Mutating a nanobody against an archaeal DUF116 protein

A glycine, flanked by cysteines in a surface loop, lay at the heart of the modelled site on the target, a DUF116 domain-containing protein from a Euryarchaeota archaeon. Having no side chain, glycine leaves its backbone open to a partner.

Target sequence: MEDLIEKVMKFGVDFGTRAAVKSVLSKLNADVDRADEVYVKIKNRLNMRAFTRVPYKDRVIFLPHCMRSSEKCQAEFGSDGYDCVHCGCCNISEIVIEAKRLGYRVHVVPGGSMVFKIWNRNPPKAALGVACYFELSEALEKIGHMGVPAVGVPLDRDGCKDTLVNVNEVLRVMRK

Starting nanobody: EVQLVESGGGLVQAGGSLRLSCVASGITVETAYLAWYRQPPGNERDWVATILYDAIYYADSVKGRFTVSRDNAKNTLYLQMNSLEPEDTATYYCWDIRNRIWGQGTLVTVSS

This is the structural model for those sequences.
């Protein structure tokens, strides 16, 4: 993967769109089905310094509802997403506690439409997202056009419920 | 390897008190992400309380009656249970949220 990322970045053009990454992958005879993963990794590398320079109080973190325990989560849903009760039935609570301790705005959301509803009410100066590669690539592309530095941490797998993430990676990025 | 061992359960009359202990090995209780759960007879496990650093959260059903604390020197998590009710009858579990490890549980029976 790292060698592929380096080869794609050496084409040296504007990586403002997922389509641009797909085109370069095709020219390299690489697997174009990996375009979302490659795009997210490139955007993370390009955006990380700018993200790190934004104070925590001006950052937002978006967490996906599919990390919630589908059977046990009692969080109420509202205009700001799911309100975690910190029961520890999933890893969302640990991330929320640390994010709030640092000063982030935190939202647990069902999808991209709510991300941008929340965004438009109170735009942040930087964003961290946790989602599958497809959702991350779509969000990073849109946010990139707004001129706001954003980075993403992928879920361990795609799915609609009980998905996992590398919590240590989320915490590491969040603490930058 | 992470191990959690609960103790301190028993039979108590309504209105009484008990303190449960969860002795940990393989993790440091001071910084671990831990919860208390309970399983009433014939029912699913219910959340009781969560602790991470200085943040402590309680289920509404136990708020004001139960208190979580630590003894870092003993690497032990406590649940102080006051004003016990028959509805508090359950097997109580310590839960390591990050590692997804349960203790064996300790039975609390509250008689009316």
């Amino acid at each position: 993967m790292e060698d592929l990322i380096e080869k794609v970045m050496k084409f040296g053009v504007d990586f403002g769109t997922r389509a641009a990454v797909k085109s370069v992958l095709s020219k390299l005879n690489a697997d174009v089905d990996r375009a979302d993963e490659v795009y997210v990794k490139i955007k993370n590398r390009l955006n990380m310094r700018a993200f790190t320079r934004v104070p925590y109080k001006d950052r937002v973190i978006f967490l996906p509802h599919c990390m919630r325990s589908s059977e046990k989560c009692q969080a109420e849903f509202g205009s700001d997403g799911y309100d975690c009760v910190h029961c520890g039935c999933c890893n969302i609570s640990e991330i929320v506690i640390e994010a709030k301790r640092l000063g982030y705005r935190v939202h647990v959301v069902p999808g991209g439409s709510m991300v941008f509803k929340i965004w438009n009410r109170n735009p942040p100066k930087a964003a961290l997202g946790v989602a599958c590669y497809f959702e991350l690539s779509e969000a990073l592309e849109k946010i990139g056009h707004m001129g706001v530095p954003a980075v993403g941490v992928p879920l361990d797998r795609d799915g609609c419920k009980d998905t996992l993430v590398n919590v240590n990676e989320v915490l590491r990025v969040m603490r930058k | 390897e992470v191990q959690l061992v609960e103790s301190g359960g028993g039979l108590v009359q309504a209105g009484g008190s008990l303190r449960l202990s969860c002795v940990a090995s393989g993790i440091t209780v001071e910084t671990a992400y831990l919860a208390w759960y309970r399983q009433p007879p014939g029912n699913e496990r219910d959340w009781v309380a969560t602790i991470l650093y200085d943040a402590i959260y309680y289920a509404d059903s136990v708020k004001g009656r139960f208190t979580v604390s630590r003894d870092n020197a003993k690497n032990t998590l406590y649940l102080q249970m006051n004003s016990l009710e028959p509805e508090d009858t359950a097997t109580y579990y310590c839960w390591d949220i990050r590692n997804r490890i349960w203790g064996q549980g300790t039975l609390v029976t509250v008689s009316s």

All structures and binding outcomes here were predicted by computer, and none was measured. Residues are numbered sequentially along each chain, without an antibody numbering scheme.

At the start, the binder's Y37, W47, T50 and W95 hydrogen-bonded to the backbone of the target loop H86, C87 and G88. Binder Y33, L52, A55 and Y57 met a neighbouring helix bearing S93, E94 and I97, while binder R98 reached from E94 to V167 and N168 on another helix. Both chains had an isoleucine at position 97.

1. The first round combined Y57→F in CDR2 with I97→T in CDR3. Binder Y57 had rested against target H86 and I97, and the binder's own I97 against G88. The pair outperformed the start in silico and became the running best. F57 kept the same partners, while T97 hydrogen-bonded to the G88 backbone and touched G88, C90 and N91. A hydroxyl plausibly suited the exposed backbone, though this round could not apportion the credit.

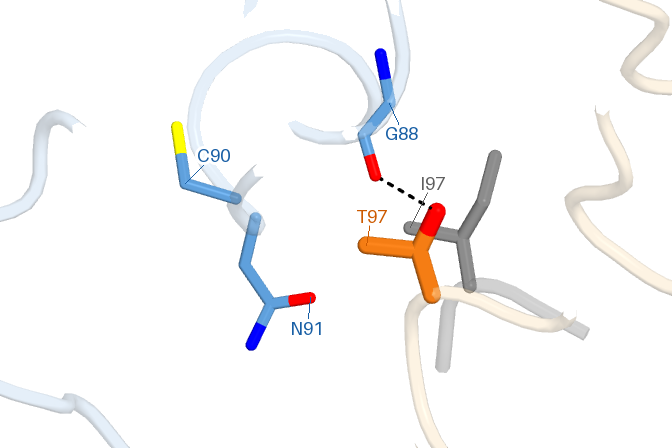
Binder I97→T beside target G88, C90 and N91, with the old side chain gray, the new one orange and target residues blue. Only one of the repeated predictions is pictured each time, with dashes for its possible hydrogen bonds; the text follows the consensus of the predictions, so the two can differ.

2. Two CDR3 arginines changed together, R98→K and R100→I. R98 had formed a salt bridge with target E94, touched V167 and hydrogen-bonded to N168, whereas R100 only grazed L164. Predicted affinity was far lower, and the variant could not be placed reliably. Lysine keeps the charge but may not span the same partners, although the loss of R100 could also have mattered.

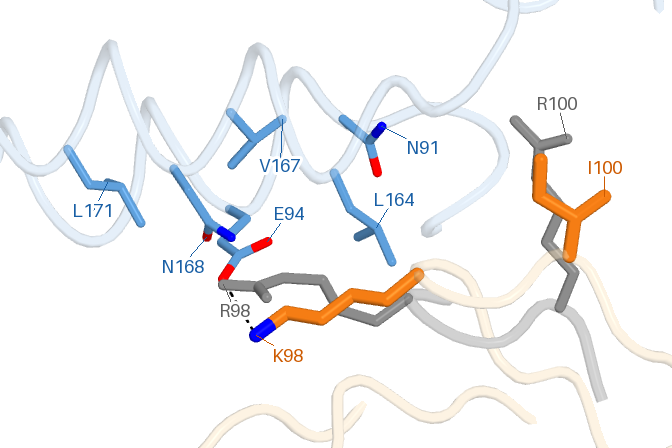
Binder R98→K and R100→I near target E94, L164, V167 and N168.

3. T97→S removed a methyl group from the threonine that lay against target G88, C90 and N91. The variant underperformed in silico and was dropped. Serine held on to G88, hydrogen bond included, but lost the other two contacts, and binder R98 lost V167 and N168. The methyl probably helped to seat this part of CDR3.

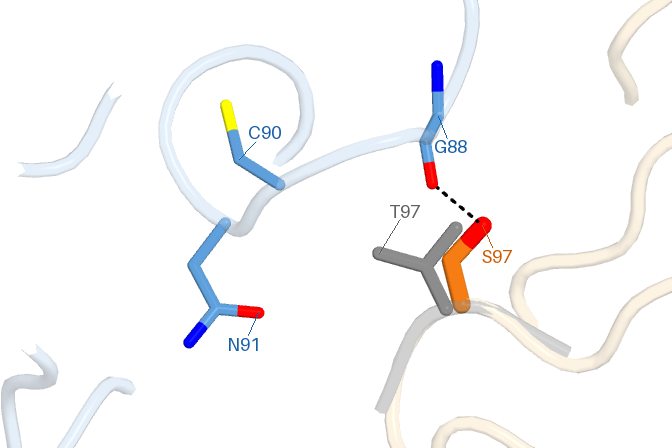
Binder T97→S with target G88, C90 and N91.

4. F57→Y and T97→Y put tyrosines where F57 had met target H86 and I97 and where T97 had bonded to G88. The result was a large predicted loss, with no trustworthy model of the complex. A ring at 97 may have been too bulky so near the loop, but that mutation was not tested alone.

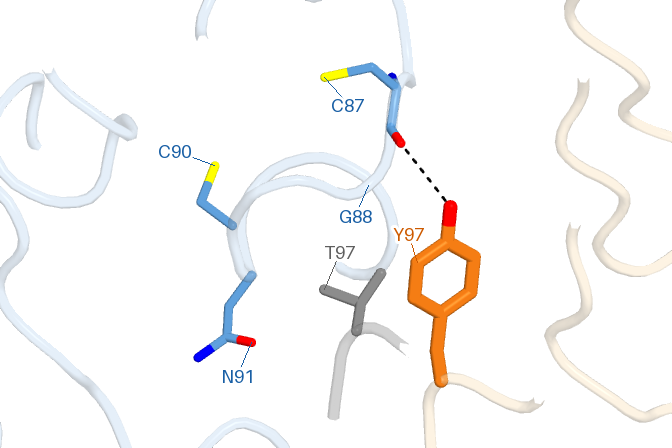
Binder T97→Y beside target C87, G88, C90 and N91.

5. In CDR1, Y33→V replaced a ring that had touched target G88, S93 and E94 and hydrogen-bonded to the first two. Predicted affinity was far higher, and V33 joined the running best. Valine touched only E94, so the contacts did not explain the gain. Perhaps tyrosine had crowded the interface at a cost that its hydrogen bonds did not repay.

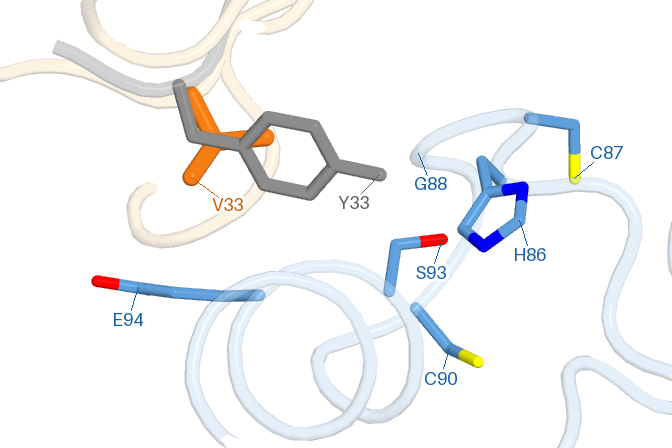
Binder Y33→V among target residues including G88, S93 and E94.

6. L52→W enlarged a leucine lying against target E94 and I97, while T97→K replaced the threonine bonded to G88. Together they were predicted to be severely damaging, and no dependable binding arrangement emerged. Either longer side chain could have run out of room, so the cause stayed unresolved.

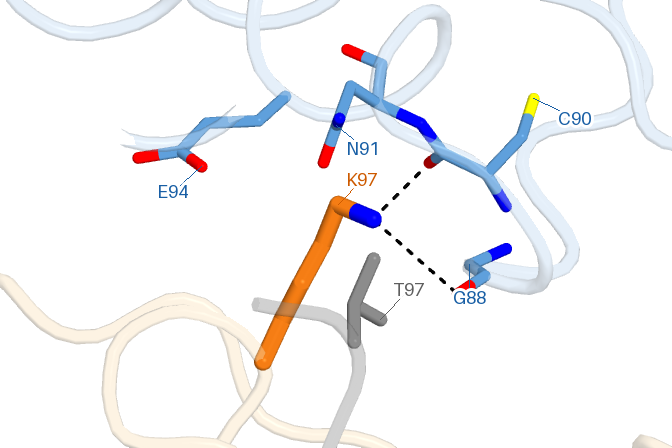
Binder T97→K with target G88, C90, N91 and E94.

7. R98→W exchanged the arginine linking target E94, V167 and N168 for a broad aromatic group. It underperformed badly in silico, leaving the binder's placement uncertain. Tryptophan can cover hydrophobic surface but cannot form a salt bridge, which suggested that arginine's charge, its flexible reach or both were important.

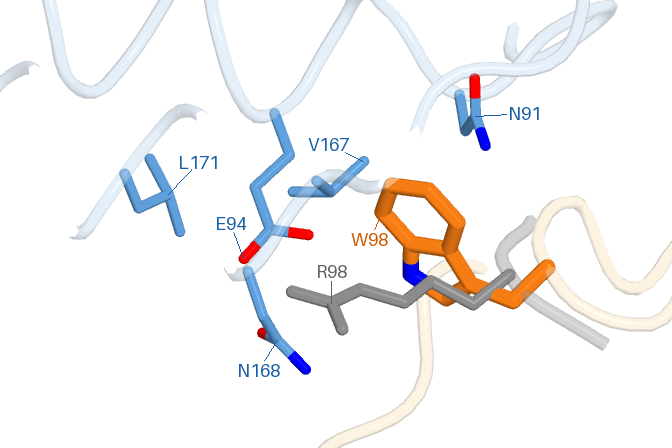
Binder R98→W near target E94, V167 and N168.

8. F57→G removed the ring beside target H86 and I97, and R98→D reversed the charge facing E94. Predicted affinity was much lower, and no new contacts could be assigned with confidence. Aspartate would be expected to repel E94 and glycine to leave a gap, and either might have sufficed.

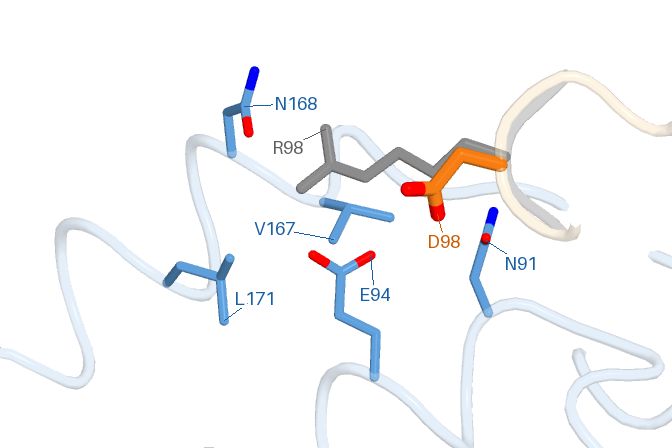
Binder R98→D, laid onto the earlier design's pose, near target E94, V167 and N168.

9. F57→Y alone restored the hydroxyl on the ring that contacted target H86 and I97. It was predicted to be tolerated, with no clear change, and the running best kept F57. Tyrosine met the same two residues. This indifference pointed to position 97 as the likelier source of both the gain in round 1 and the loss in round 4, although position 33 had since changed.

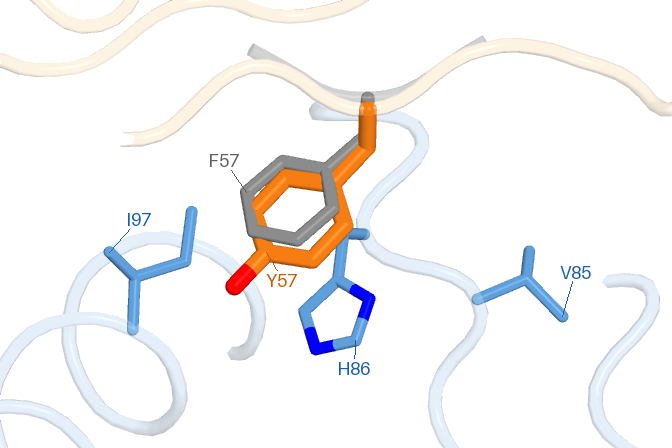
Binder F57→Y beside target V85, H86 and I97.

10. A55→G was paired with W95→T. Binder A55 had only brushed target I97, while W95 had hydrogen-bonded to the G88 backbone. A large predicted loss followed, without a reliable bound structure. Threonine was probably too short to replace the indole's bond, though glycine could also have loosened CDR2.

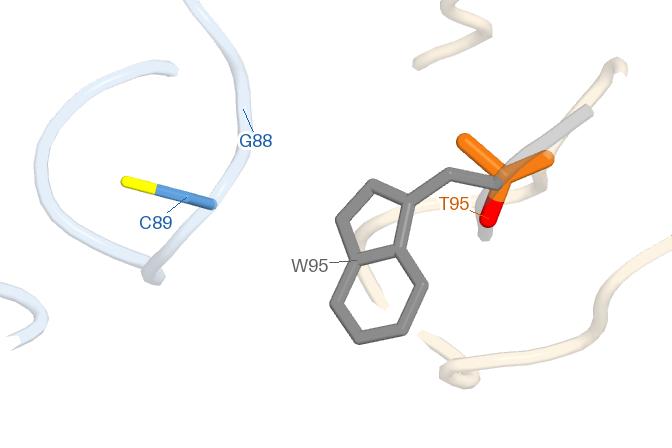
Binder W95→T with target G88 and C89.

11. T28→I and V33→L both altered CDR1, where T28 had made no lasting target contact and V33 had touched E94. The combination was predicted to be advantageous and became the running best. I28 made no lasting contact either, but L33 reached S93 as well as E94. Leucine seemed to offer more reach than valine without tyrosine's bulk, although the two mutations had yet to be separated.

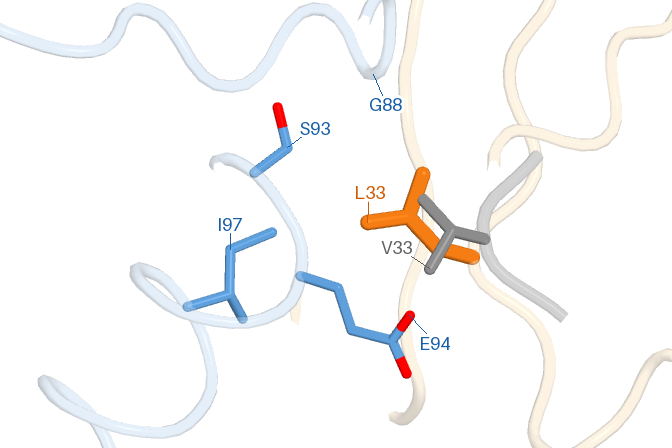
Binder V33→L beside target G88, S93, E94 and I97.

12. I56→T changed a CDR2 residue with no stable target partner, and F57→Y changed its neighbour against target H86 and I97. Predicted affinity was about the same, so neither was kept. Y57 retained both partners, T56 found none, and binder W47 picked up target V85. An extra contact did not by itself signal a better design.

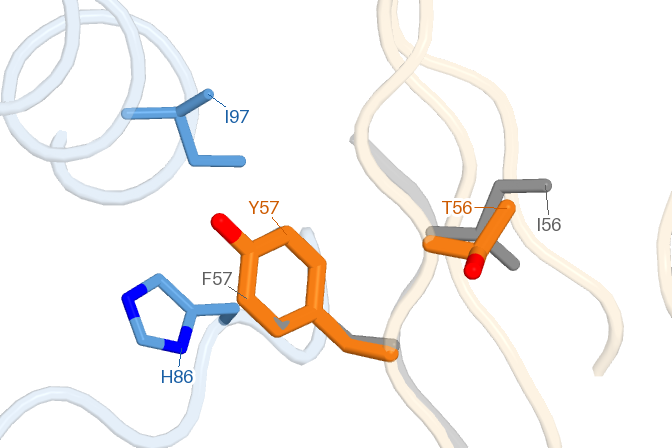
Binder F57→Y and I56→T with target H86 and I97.

13. I56→T was then made alone, replacing an isoleucine that had not engaged the target steadily. It was neutral in silico, and the running best stood. Threonine likewise formed no stable contact, so this side chain probably contributed little to the interface.

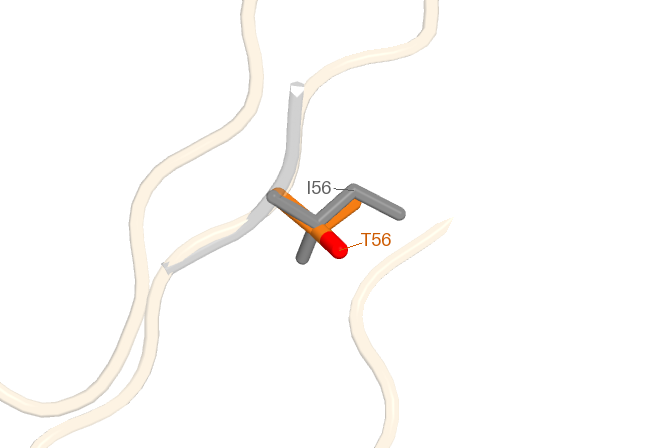
Binder I56→T, with no target residue close enough to be drawn.

14. E30→S removed a CDR1 charge that had no persistent target contact, alongside F57→Y at the ring touching target H86 and I97. The pair was predicted to be tolerated but offered no advantage and was not retained. S30 remained without a partner and Y57 kept the ring's contacts, consistent with an undisturbed interface.

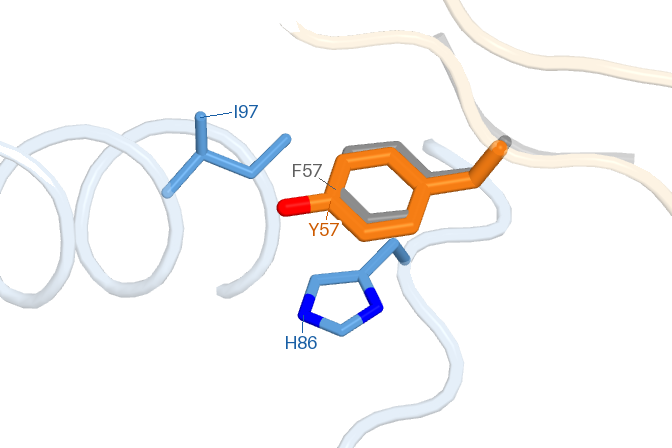
Binder F57→Y next to target H86 and I97.

15. L33→V shortened the side chain lying on target S93 and E94, leaving binder I28 in place. Predicted affinity was lower, and leucine stayed. Valine lost S93, although binder W47 gained V85. By isolating position 33, this reversal supported leucine's longer reach as a source of the gain in round 11.

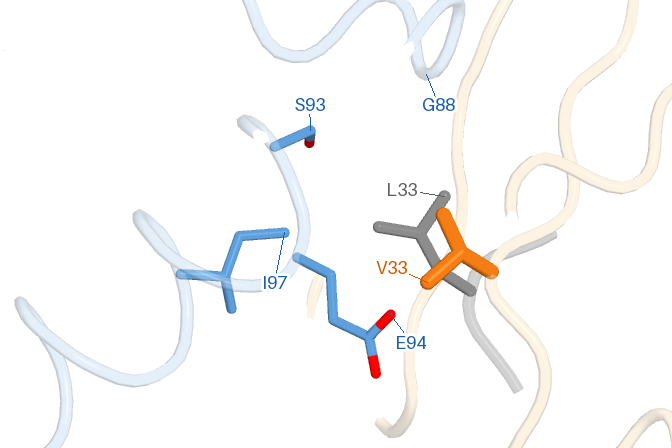
Binder L33→V with target G88, S93, E94 and I97.

16. F57→E put an acid in place of the ring spanning target H86 and I97. It was predicted to be strongly damaging. Glutamate still touched H86 but no longer met the isoleucine. Since phenylalanine and tyrosine had served equally, the likely need was for a broad, largely nonpolar face over that helix residue.

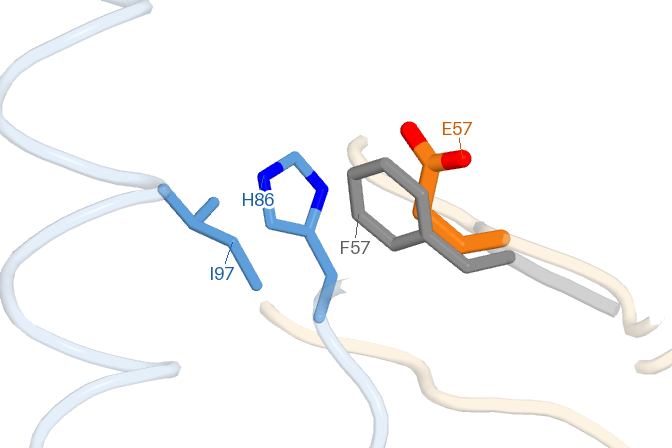
Binder F57→E beside target H86 and I97.

17. T50→I replaced a CDR2 threonine that had hydrogen-bonded to the backbone of target H86 and C87. The variant underperformed by a wide margin in silico. Isoleucine touched both residues but bonded to neither, and a new hydrogen bond from binder D46 to target Q74 did not compensate. Covering polar backbone without satisfying it was probably costly.

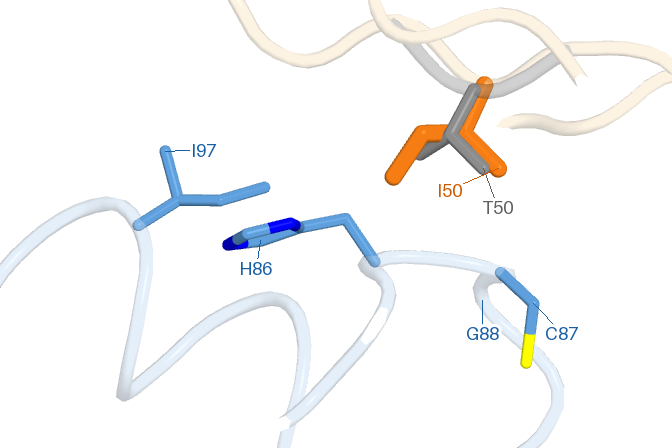
Binder T50→I near target H86, C87, G88 and I97.

18. L52→I moved the branch point of the side chain against target E94 and I97, and F57→D replaced the ring against H86 and I97. Predicted affinity was far lower, and the complex could not be modelled with confidence. Round 16 made the acid at 57 the stronger suspect, but the effect of I52 remained unknown.

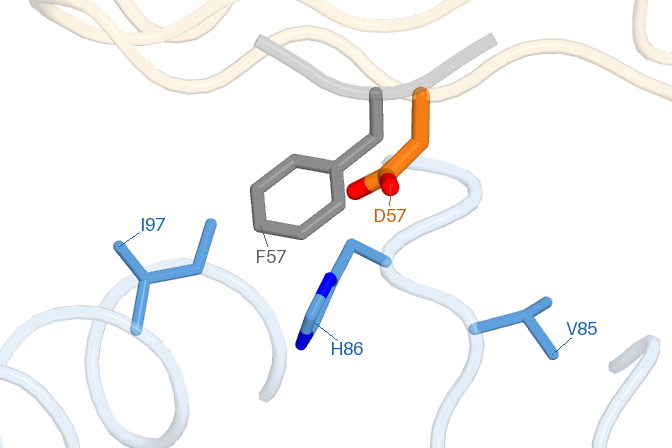
Binder F57→D with target V85, H86 and I97.

The best design overall came from round 11 and carried T28→I, Y33→L, Y57→F and I97→T. Its interface was modelled with confidence, and its predicted affinity was far higher than that of the start.

Final nanobody: EVQLVESGGGLVQAGGSLRLSCVASGIIVETALLAWYRQPPGNERDWVATILYDAIFYADSVKGRFTVSRDNAKNTLYLQMNSLEPEDTATYYCWDTRNRIWGQGTLVTVSS

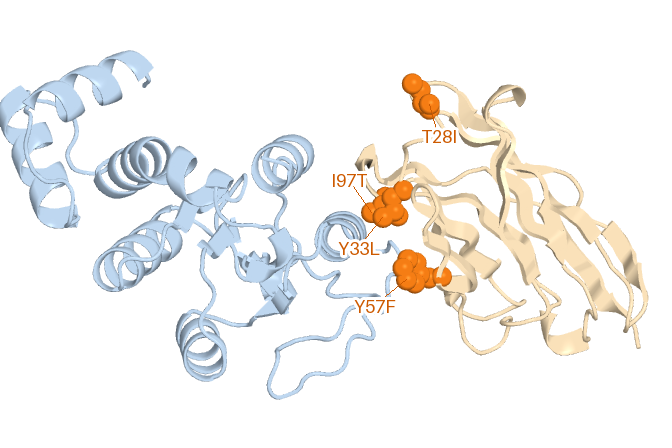
The whole final complex, with the target pale blue, the binder pale orange and side chains that differ from the start as orange spheres.

Against this target, the predictions favored hydrogen-bond partners for the backbone of the H86 to G88 loop. Binder Y37, W47, T50, W95 and T97 supplied them, although the first two were never varied and W95 changed only in a pair. Threonine suited both 50 and 97, apparently for its hydroxyl, with the methyl also counting at 97.

Along the target's helices, the predictions favored a medium aliphatic side chain at binder position 33, with leucine ahead of valine and valine well ahead of tyrosine. They also favored phenylalanine or tyrosine at 57 over target H86 and I97, and arginine at 98 to link E94 with V167 and N168. Binder L52 stayed against E94 and I97 but was never tested alone, and positions 28, 30 and 56 made no steady contact.

The clearest things to avoid, in silico, were tyrosine at 33, isoleucine at 50, an acid at 57, serine at 97 and tryptophan at 98. Large residues at 97 and other replacements of R98 also looked unfavorable, though that evidence came only from paired mutations.